# Nanobody substitutions against a Nocardia HicA family toxin

Target, a type II toxin-antitoxin system HicA family toxin from Nocardia: MISEQPTRTILQELIRSGWSRKRQGKGSHSLWQCPTGQHSVTVPDGHTTIRAGVVRSIRKAVDGCSC

Starting binder, a 126-residue nanobody (VHH): EVQLLESGGGEVQPGGSLRLSCAASGFTFSIAAMSWYRQAPGKQREWVSTINKAGVANYAESVKGRFTISRDNAKNTLYLQMSSLRAEDTAVYYCAAARYGGSWYSLRQEGFYDYWGQGTLVTVKP

The site on the target combines helical residues, including Glu13, Arg16, Arg59, Val62 and Asp63, with loop residues at both ends of the chain. The nanobody's CDR2 lies mainly against target Arg16, while its CDR3 reaches across the site. Numbering is sequential along each chain and follows no antibody scheme.

All structures here are computed, so every effect on binding is a prediction rather than a measurement. Each mutant is made from, and compared with, the best design so far, called the parent.

1. Binder Lys53, in CDR2, hydrogen-bonds to the backbone of target Cys67. Should you expect Lys53Arg to boost binding? Result: No, expect a steep decline. The mutant cannot be placed on the target with confidence. The positive charge is preserved, so the broader tip of arginine may fit poorly at the target's chain end.

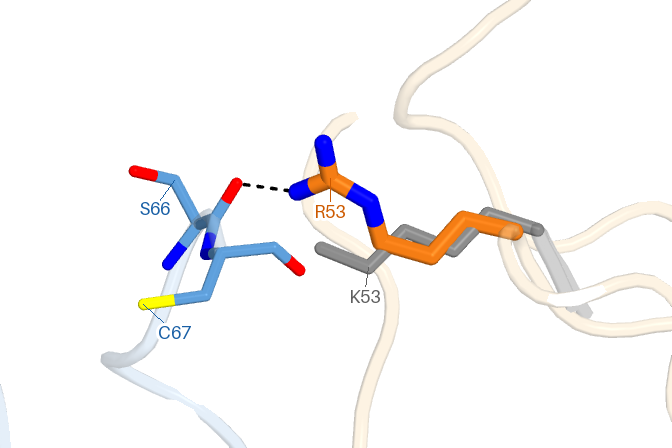
Lys53Arg beside target Ser66 and Cys67, with the old side chain in gray, the new one in orange and target residues in blue. Dashes in these pictures mark polar contacts in a single prediction; the text goes by what most predictions agree on, which may be fewer bonds.

2. Binder Asn58, in CDR2, hydrogen-bonds to target Arg16. Does Asn58Asp favour binding or disfavour it? Result: It is predicted to favour it, and this mutant becomes the parent. Asp58 only grazes Arg16, so direct contact does not explain the gain. Longer-range attraction between the opposite charges may contribute.

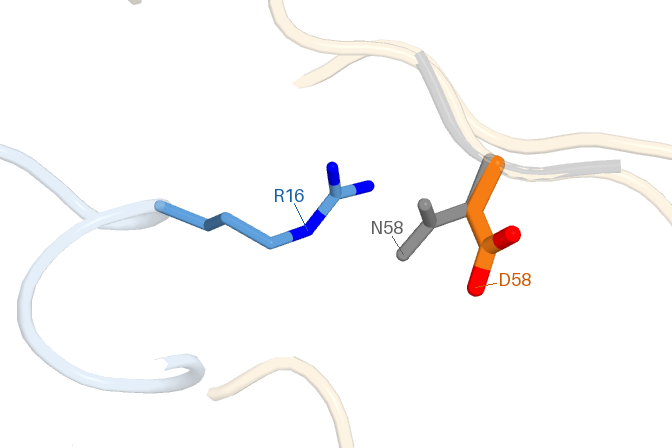
Asn58Asp beside target Arg16.

3. Binder Ser106, in CDR3, hydrogen-bonds to target Asp63. Does the Ser106Ile mutant show enhanced affinity over the parent? Result: No, predicted affinity is greatly diminished. No reliable bound arrangement emerges. Isoleucine has no hydroxyl to offer and probably crowds the charged aspartate with a nonpolar group.

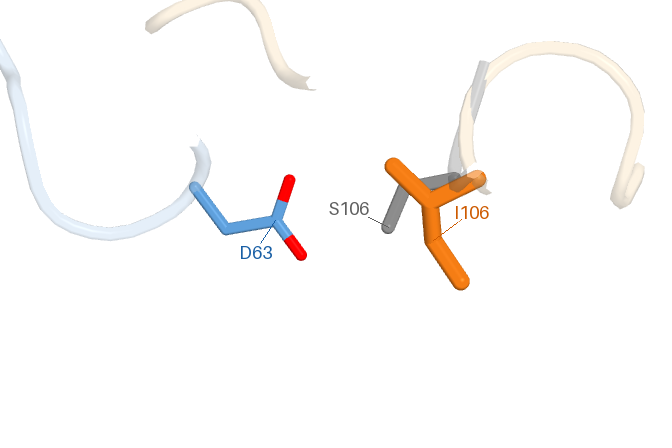
Ser106Ile overlaid on the parent's pose, with target Asp63.

4. In the present parent, binder Lys53 only brushes target Cys65, Ser66 and Cys67. How does Lys53Pro fare against the target compared with the parent? Result: It is predicted to fare far worse. Pro53 makes no stable contact, and binder Trp104 loses its packing against target Glu13. Proline's constrained backbone may distort CDR2 and shift how the whole nanobody sits.

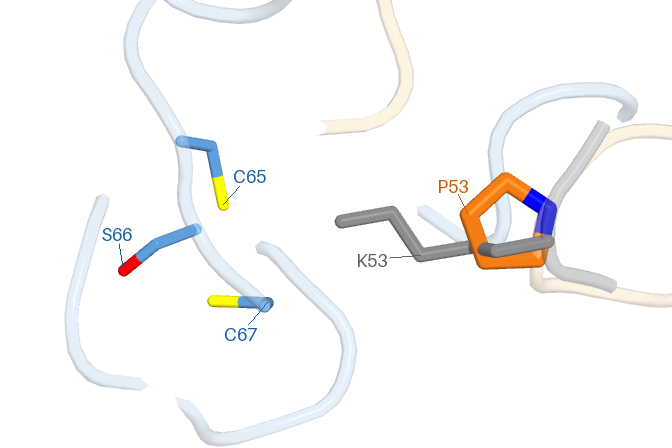
Lys53Pro beside target Cys65, Ser66 and Cys67.

5. Binder Tyr105, in CDR3, hydrogen-bonds to the backbone of target Met1 and rests against Ile2 and Arg59. True or false: Tyr105Met strengthens binding. Result: False; modelled binding gets much weaker. The nanobody's placement becomes uncertain. Methionine is hydrophobic, but it apparently cannot stand in for a flat ring tipped with a hydroxyl.

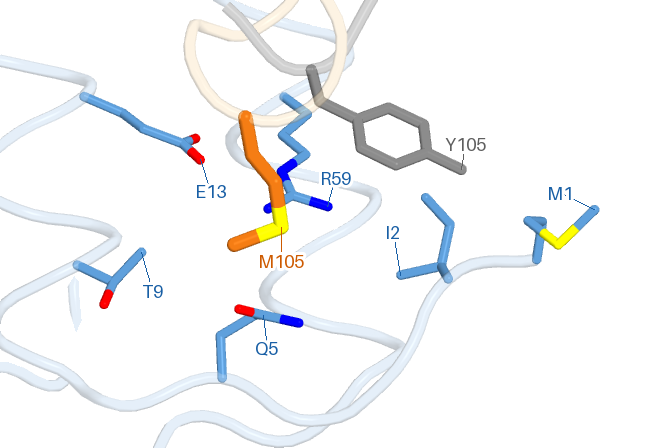
Tyr105Met among target Met1, Ile2, Gln5, Thr9, Glu13 and Arg59.

6. Binder Ser103, in CDR3, sits against target Arg59 and Val62 and hydrogen-bonds to Asp63 through both backbone and side chain. Should you expect Ser103Thr to boost binding? Result: No, expect a large decline. No convincing complex is obtained. Threonine keeps the hydroxyl, which suggests that there is no room for its extra methyl group against the target helix.

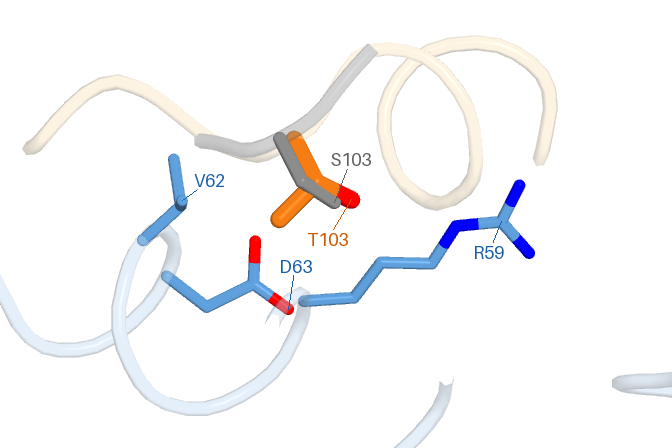
Ser103Thr overlaid on the parent's pose, with target Arg59, Val62 and Asp63.

7. Binder Tyr105 links the backbone of target Met1 with the side chains of Ile2 and Arg59. Does Tyr105Trp favour binding or disfavour it? Result: It disfavours it, by prediction. Trp105 still lies against Ile2 and Arg59, but the hydrogen bond to Met1 is gone. Another aromatic ring seems able to supply the packing, though not the bond made by tyrosine's hydroxyl.

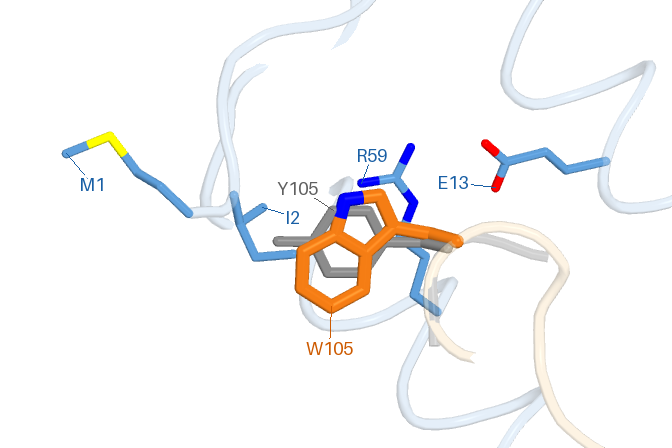
Tyr105Trp among target Met1, Ile2, Glu13 and Arg59.

8. Binder Ser106 offers its hydroxyl to target Asp63. Does the Ser106Thr mutant show enhanced affinity over the parent? Result: No, computed affinity is sharply diminished. The mutant has no well-defined position on the target, despite retaining a hydroxyl. Threonine and isoleucine both branch close to the backbone, so crowding could explain both losses.

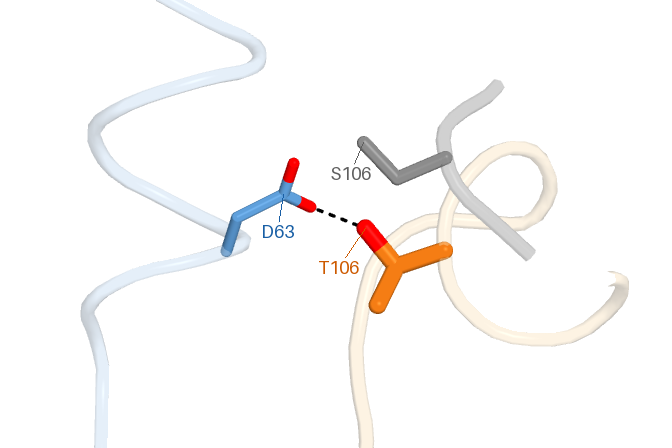
Ser106Thr beside target Asp63.

9. The ring of binder Tyr105 lies against target Ile2 and Arg59, with its hydroxyl reaching Met1. How does Tyr105Asp fare compared with the parent? Result: It fares far worse in the prediction. No dependable binding mode appears. Any attraction to Arg59 is probably too little to repay the loss of the ring's packing and reach.

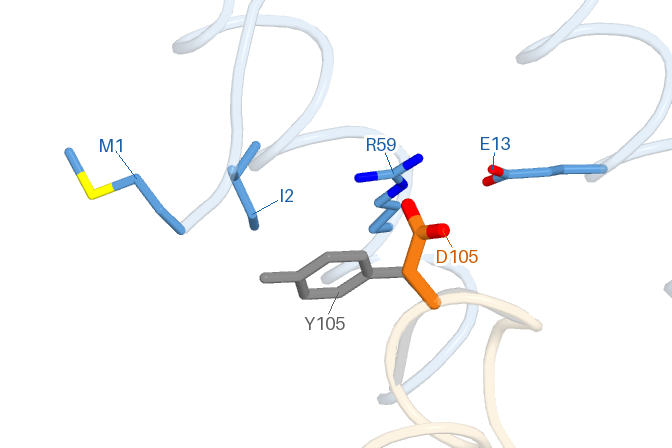
Tyr105Asp overlaid on the parent's pose, with target Met1, Ile2, Glu13 and Arg59.

10. Binder Asp58 makes only glancing contact with target Arg16. True or false: Asp58Tyr strengthens binding. Result: False; binding is expected to get much weaker. The bound geometry is no longer clear. Neutral asparagine is accommodated here, so tyrosine's bulk probably matters in addition to the lost charge.

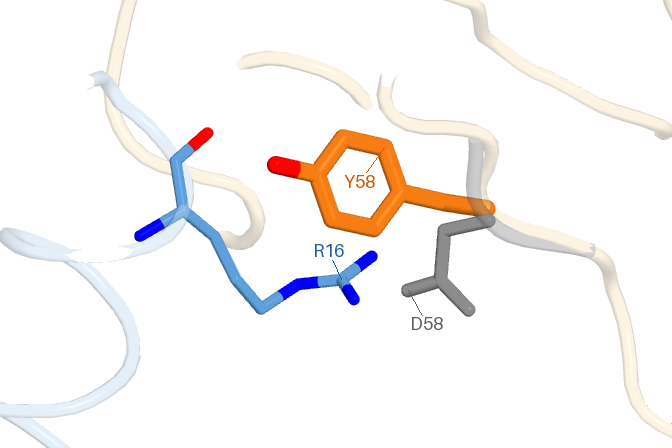
Asp58Tyr overlaid on the parent's pose, with target Arg16.

11. Binder Phe112, in CDR3, leans against target Asp63. Should you expect Phe112Trp to boost binding? Result: Yes, a boost is predicted, and Trp112 joins Asp58 in the parent. Trp112 meets the same aspartate and gains no new partner. Its larger ring system may simply cover that surface more fully.

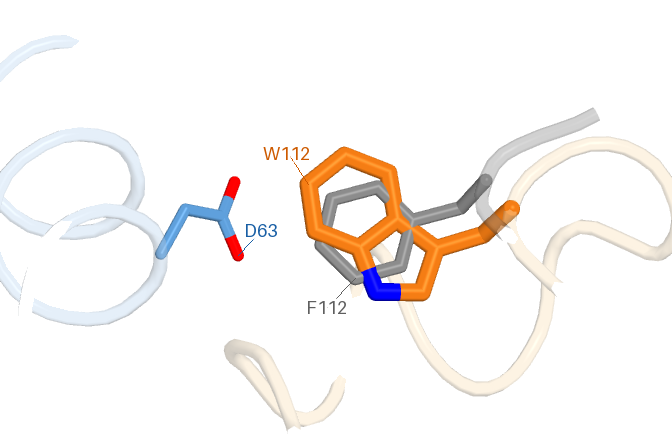
Phe112Trp beside target Asp63.

12. Binder Ala57, in CDR2, hydrogen-bonds to target Arg16 through its own backbone. Does Ala57Thr favour binding or disfavour it? Result: Neither, it seems from the prediction, and the parent keeps alanine. Thr57 makes the same bond, which presumably depends little on the side chain.

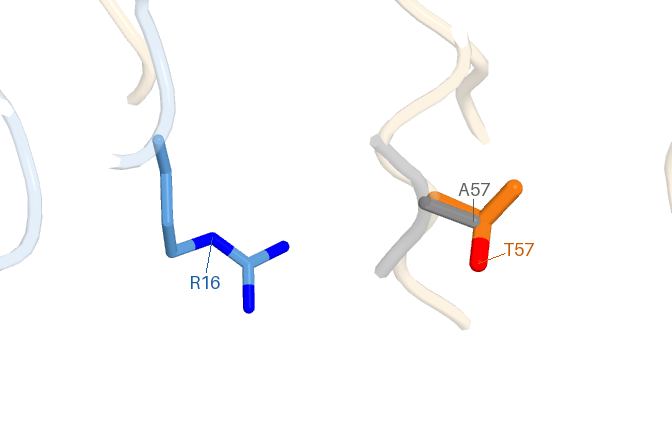
Ala57Thr beside target Arg16.

13. Binder Ala54, in CDR2, has no consistent contact with the target. Does the Ala54Ile mutant show enhanced affinity over the parent? Result: Yes, predicted affinity is enhanced, and the substitution is carried forward. Ile54 packs against target Ser17. The longer side chain likely closes a gap that alanine cannot span.

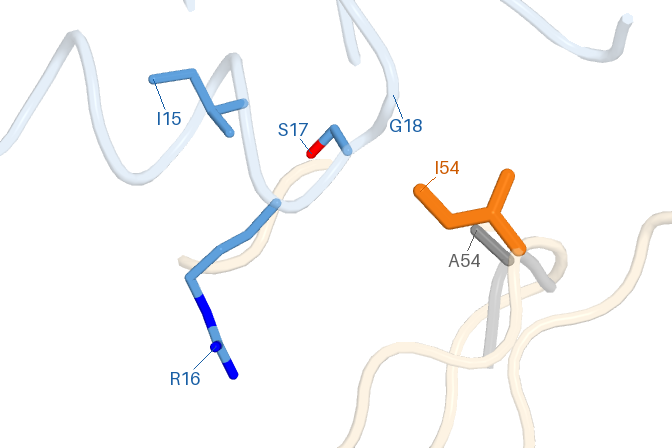
Ala54Ile beside target Ile15, Arg16, Ser17 and Gly18.

14. Binder Tyr105 still touches target Met1, Ile2 and Arg59. How does Tyr105Gly fare compared with the updated parent? Result: It is expected to fare much worse. The nanobody finds no clear seat on the target. Removing the side chain probably leaves a void and may also loosen CDR3.

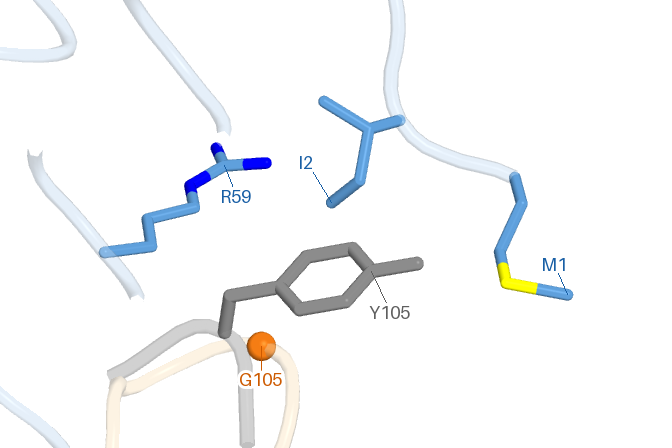
Tyr105Gly overlaid on the parent's pose, with target Met1, Ile2 and Arg59.

15. Binder Trp104, in CDR3, lies against target Glu13 and Arg16 and hydrogen-bonds to the Arg16 backbone. True or false: Trp104Tyr strengthens binding. Result: False; predicted binding gets far weaker. Tyr104 keeps the packing with Glu13 but loses both interactions with Arg16. The breadth of tryptophan's indole and the position of its NH seem to matter more than aromatic character alone.

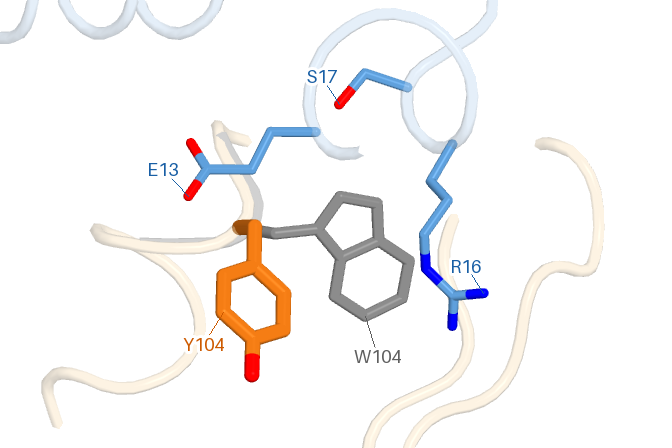
Trp104Tyr beside target Glu13, Arg16 and Ser17.

16. Binder Tyr105 combines a hydrogen bond to target Met1 with packing against Ile2 and Arg59. Should you expect Tyr105Gln to boost binding? Result: No, expect a severe decline. How this mutant would sit on the target is unresolved. Glutamine can donate hydrogen bonds, but it likely lacks the reach and rigid surface of tyrosine.

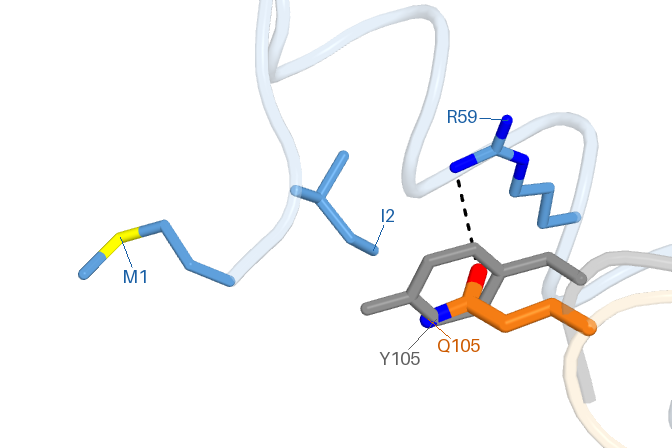
Tyr105Gln beside target Met1, Ile2 and Arg59.

17. Binder Trp104 covers target Glu13 and Arg16 and bonds to the latter's backbone. Does Trp104Met favour binding or disfavour it? Result: It strongly disfavours modelled binding. Met104 only skims target Arg16 and Ser17. Binder Asp58 gains a salt bridge with Arg16, but this apparently cannot offset losing the indole's packing and hydrogen bond.

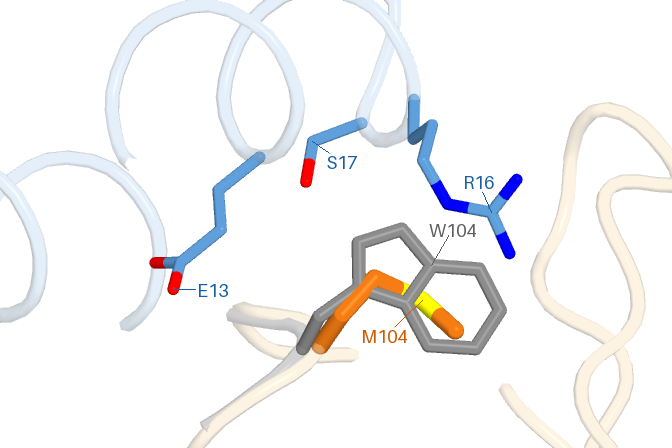
Trp104Met beside target Glu13, Arg16 and Ser17.

18. Binder Tyr100, in CDR3, rests against target Ser66. Does the Tyr100His mutant show enhanced affinity over the parent? Result: No, computed affinity is comparable, and tyrosine stays. His100 makes only faint contact with target Cys65 and Ser66, which suggests that the original packing contributes little.

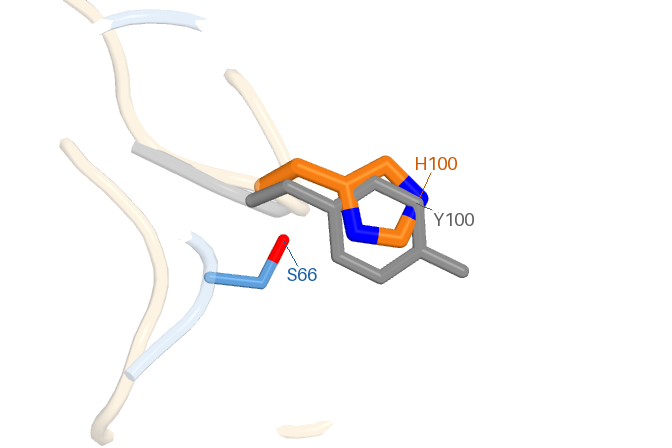
Tyr100His beside target Ser66.

19. Binder Trp112 lies against target Asp63. How does Trp112Arg fare compared with the parent? Result: It is predicted to fare worse. Arg112 holds no lasting contact with the target, despite carrying a charge opposite to that of Asp63. This position appears to reward a broad ring more than a flexible, charged chain.

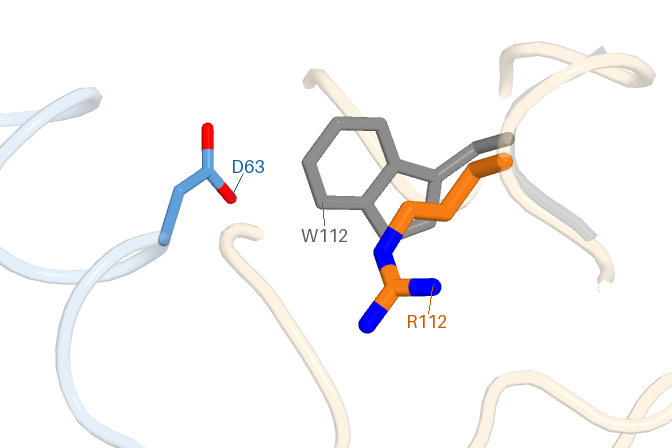
Trp112Arg beside target Asp63.

The best design overall is Ala54Ile/Asn58Asp/Phe112Trp. It is predicted to bind far better than the starting nanobody, and its interface is modelled with confidence.

Its sequence: EVQLLESGGGEVQPGGSLRLSCAASGFTFSIAAMSWYRQAPGKQREWVSTINKIGVADYAESVKGRFTISRDNAKNTLYLQMSSLRAEDTAVYYCAAARYGGSWYSLRQEGWYDYWGQGTLVTVKP

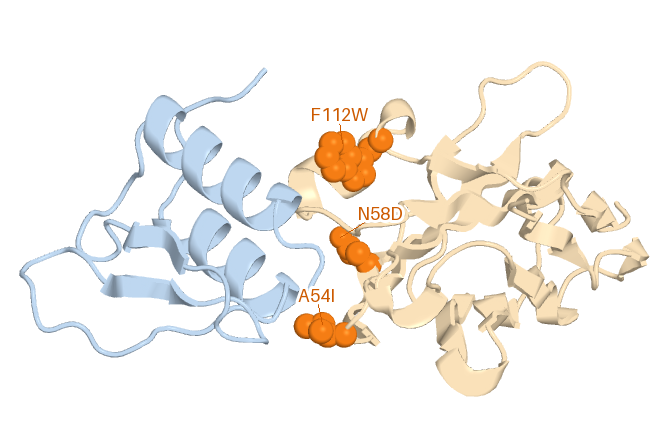
The whole final complex, with the target in pale blue, the binder in pale orange and the side chains of Ala54Ile/Asn58Asp/Phe112Trp as orange spheres.

Against this target, the predictions favour an interface built on binder residues 103 to 106. They prefer small serines at 103 and 106, both bonding to target Asp63, and tryptophan at 104 to cover target Glu13 and Arg16. At 105 they prefer tyrosine, which packs against target Ile2 and Arg59 while reaching the Met1 backbone. Around this core they favour lysine at binder position 53 beside target Cys67, isoleucine at 54 against Ser17, aspartate at 58 near Arg16, and tryptophan at 112 against Asp63. Binder positions 57 and 100 each tolerate the one alternative tried.

The predictions argue against branched side chains at binder positions 103 and 106, even threonine, and against replacing the rings at 104 and 105, particularly with non-aromatic residues. They also disfavour arginine or proline at 53 and bulky tyrosine at 58. Trading an aromatic ring at 105 or 112 for a charge lowers predicted binding, even though the neighbouring target residue carries the opposite charge.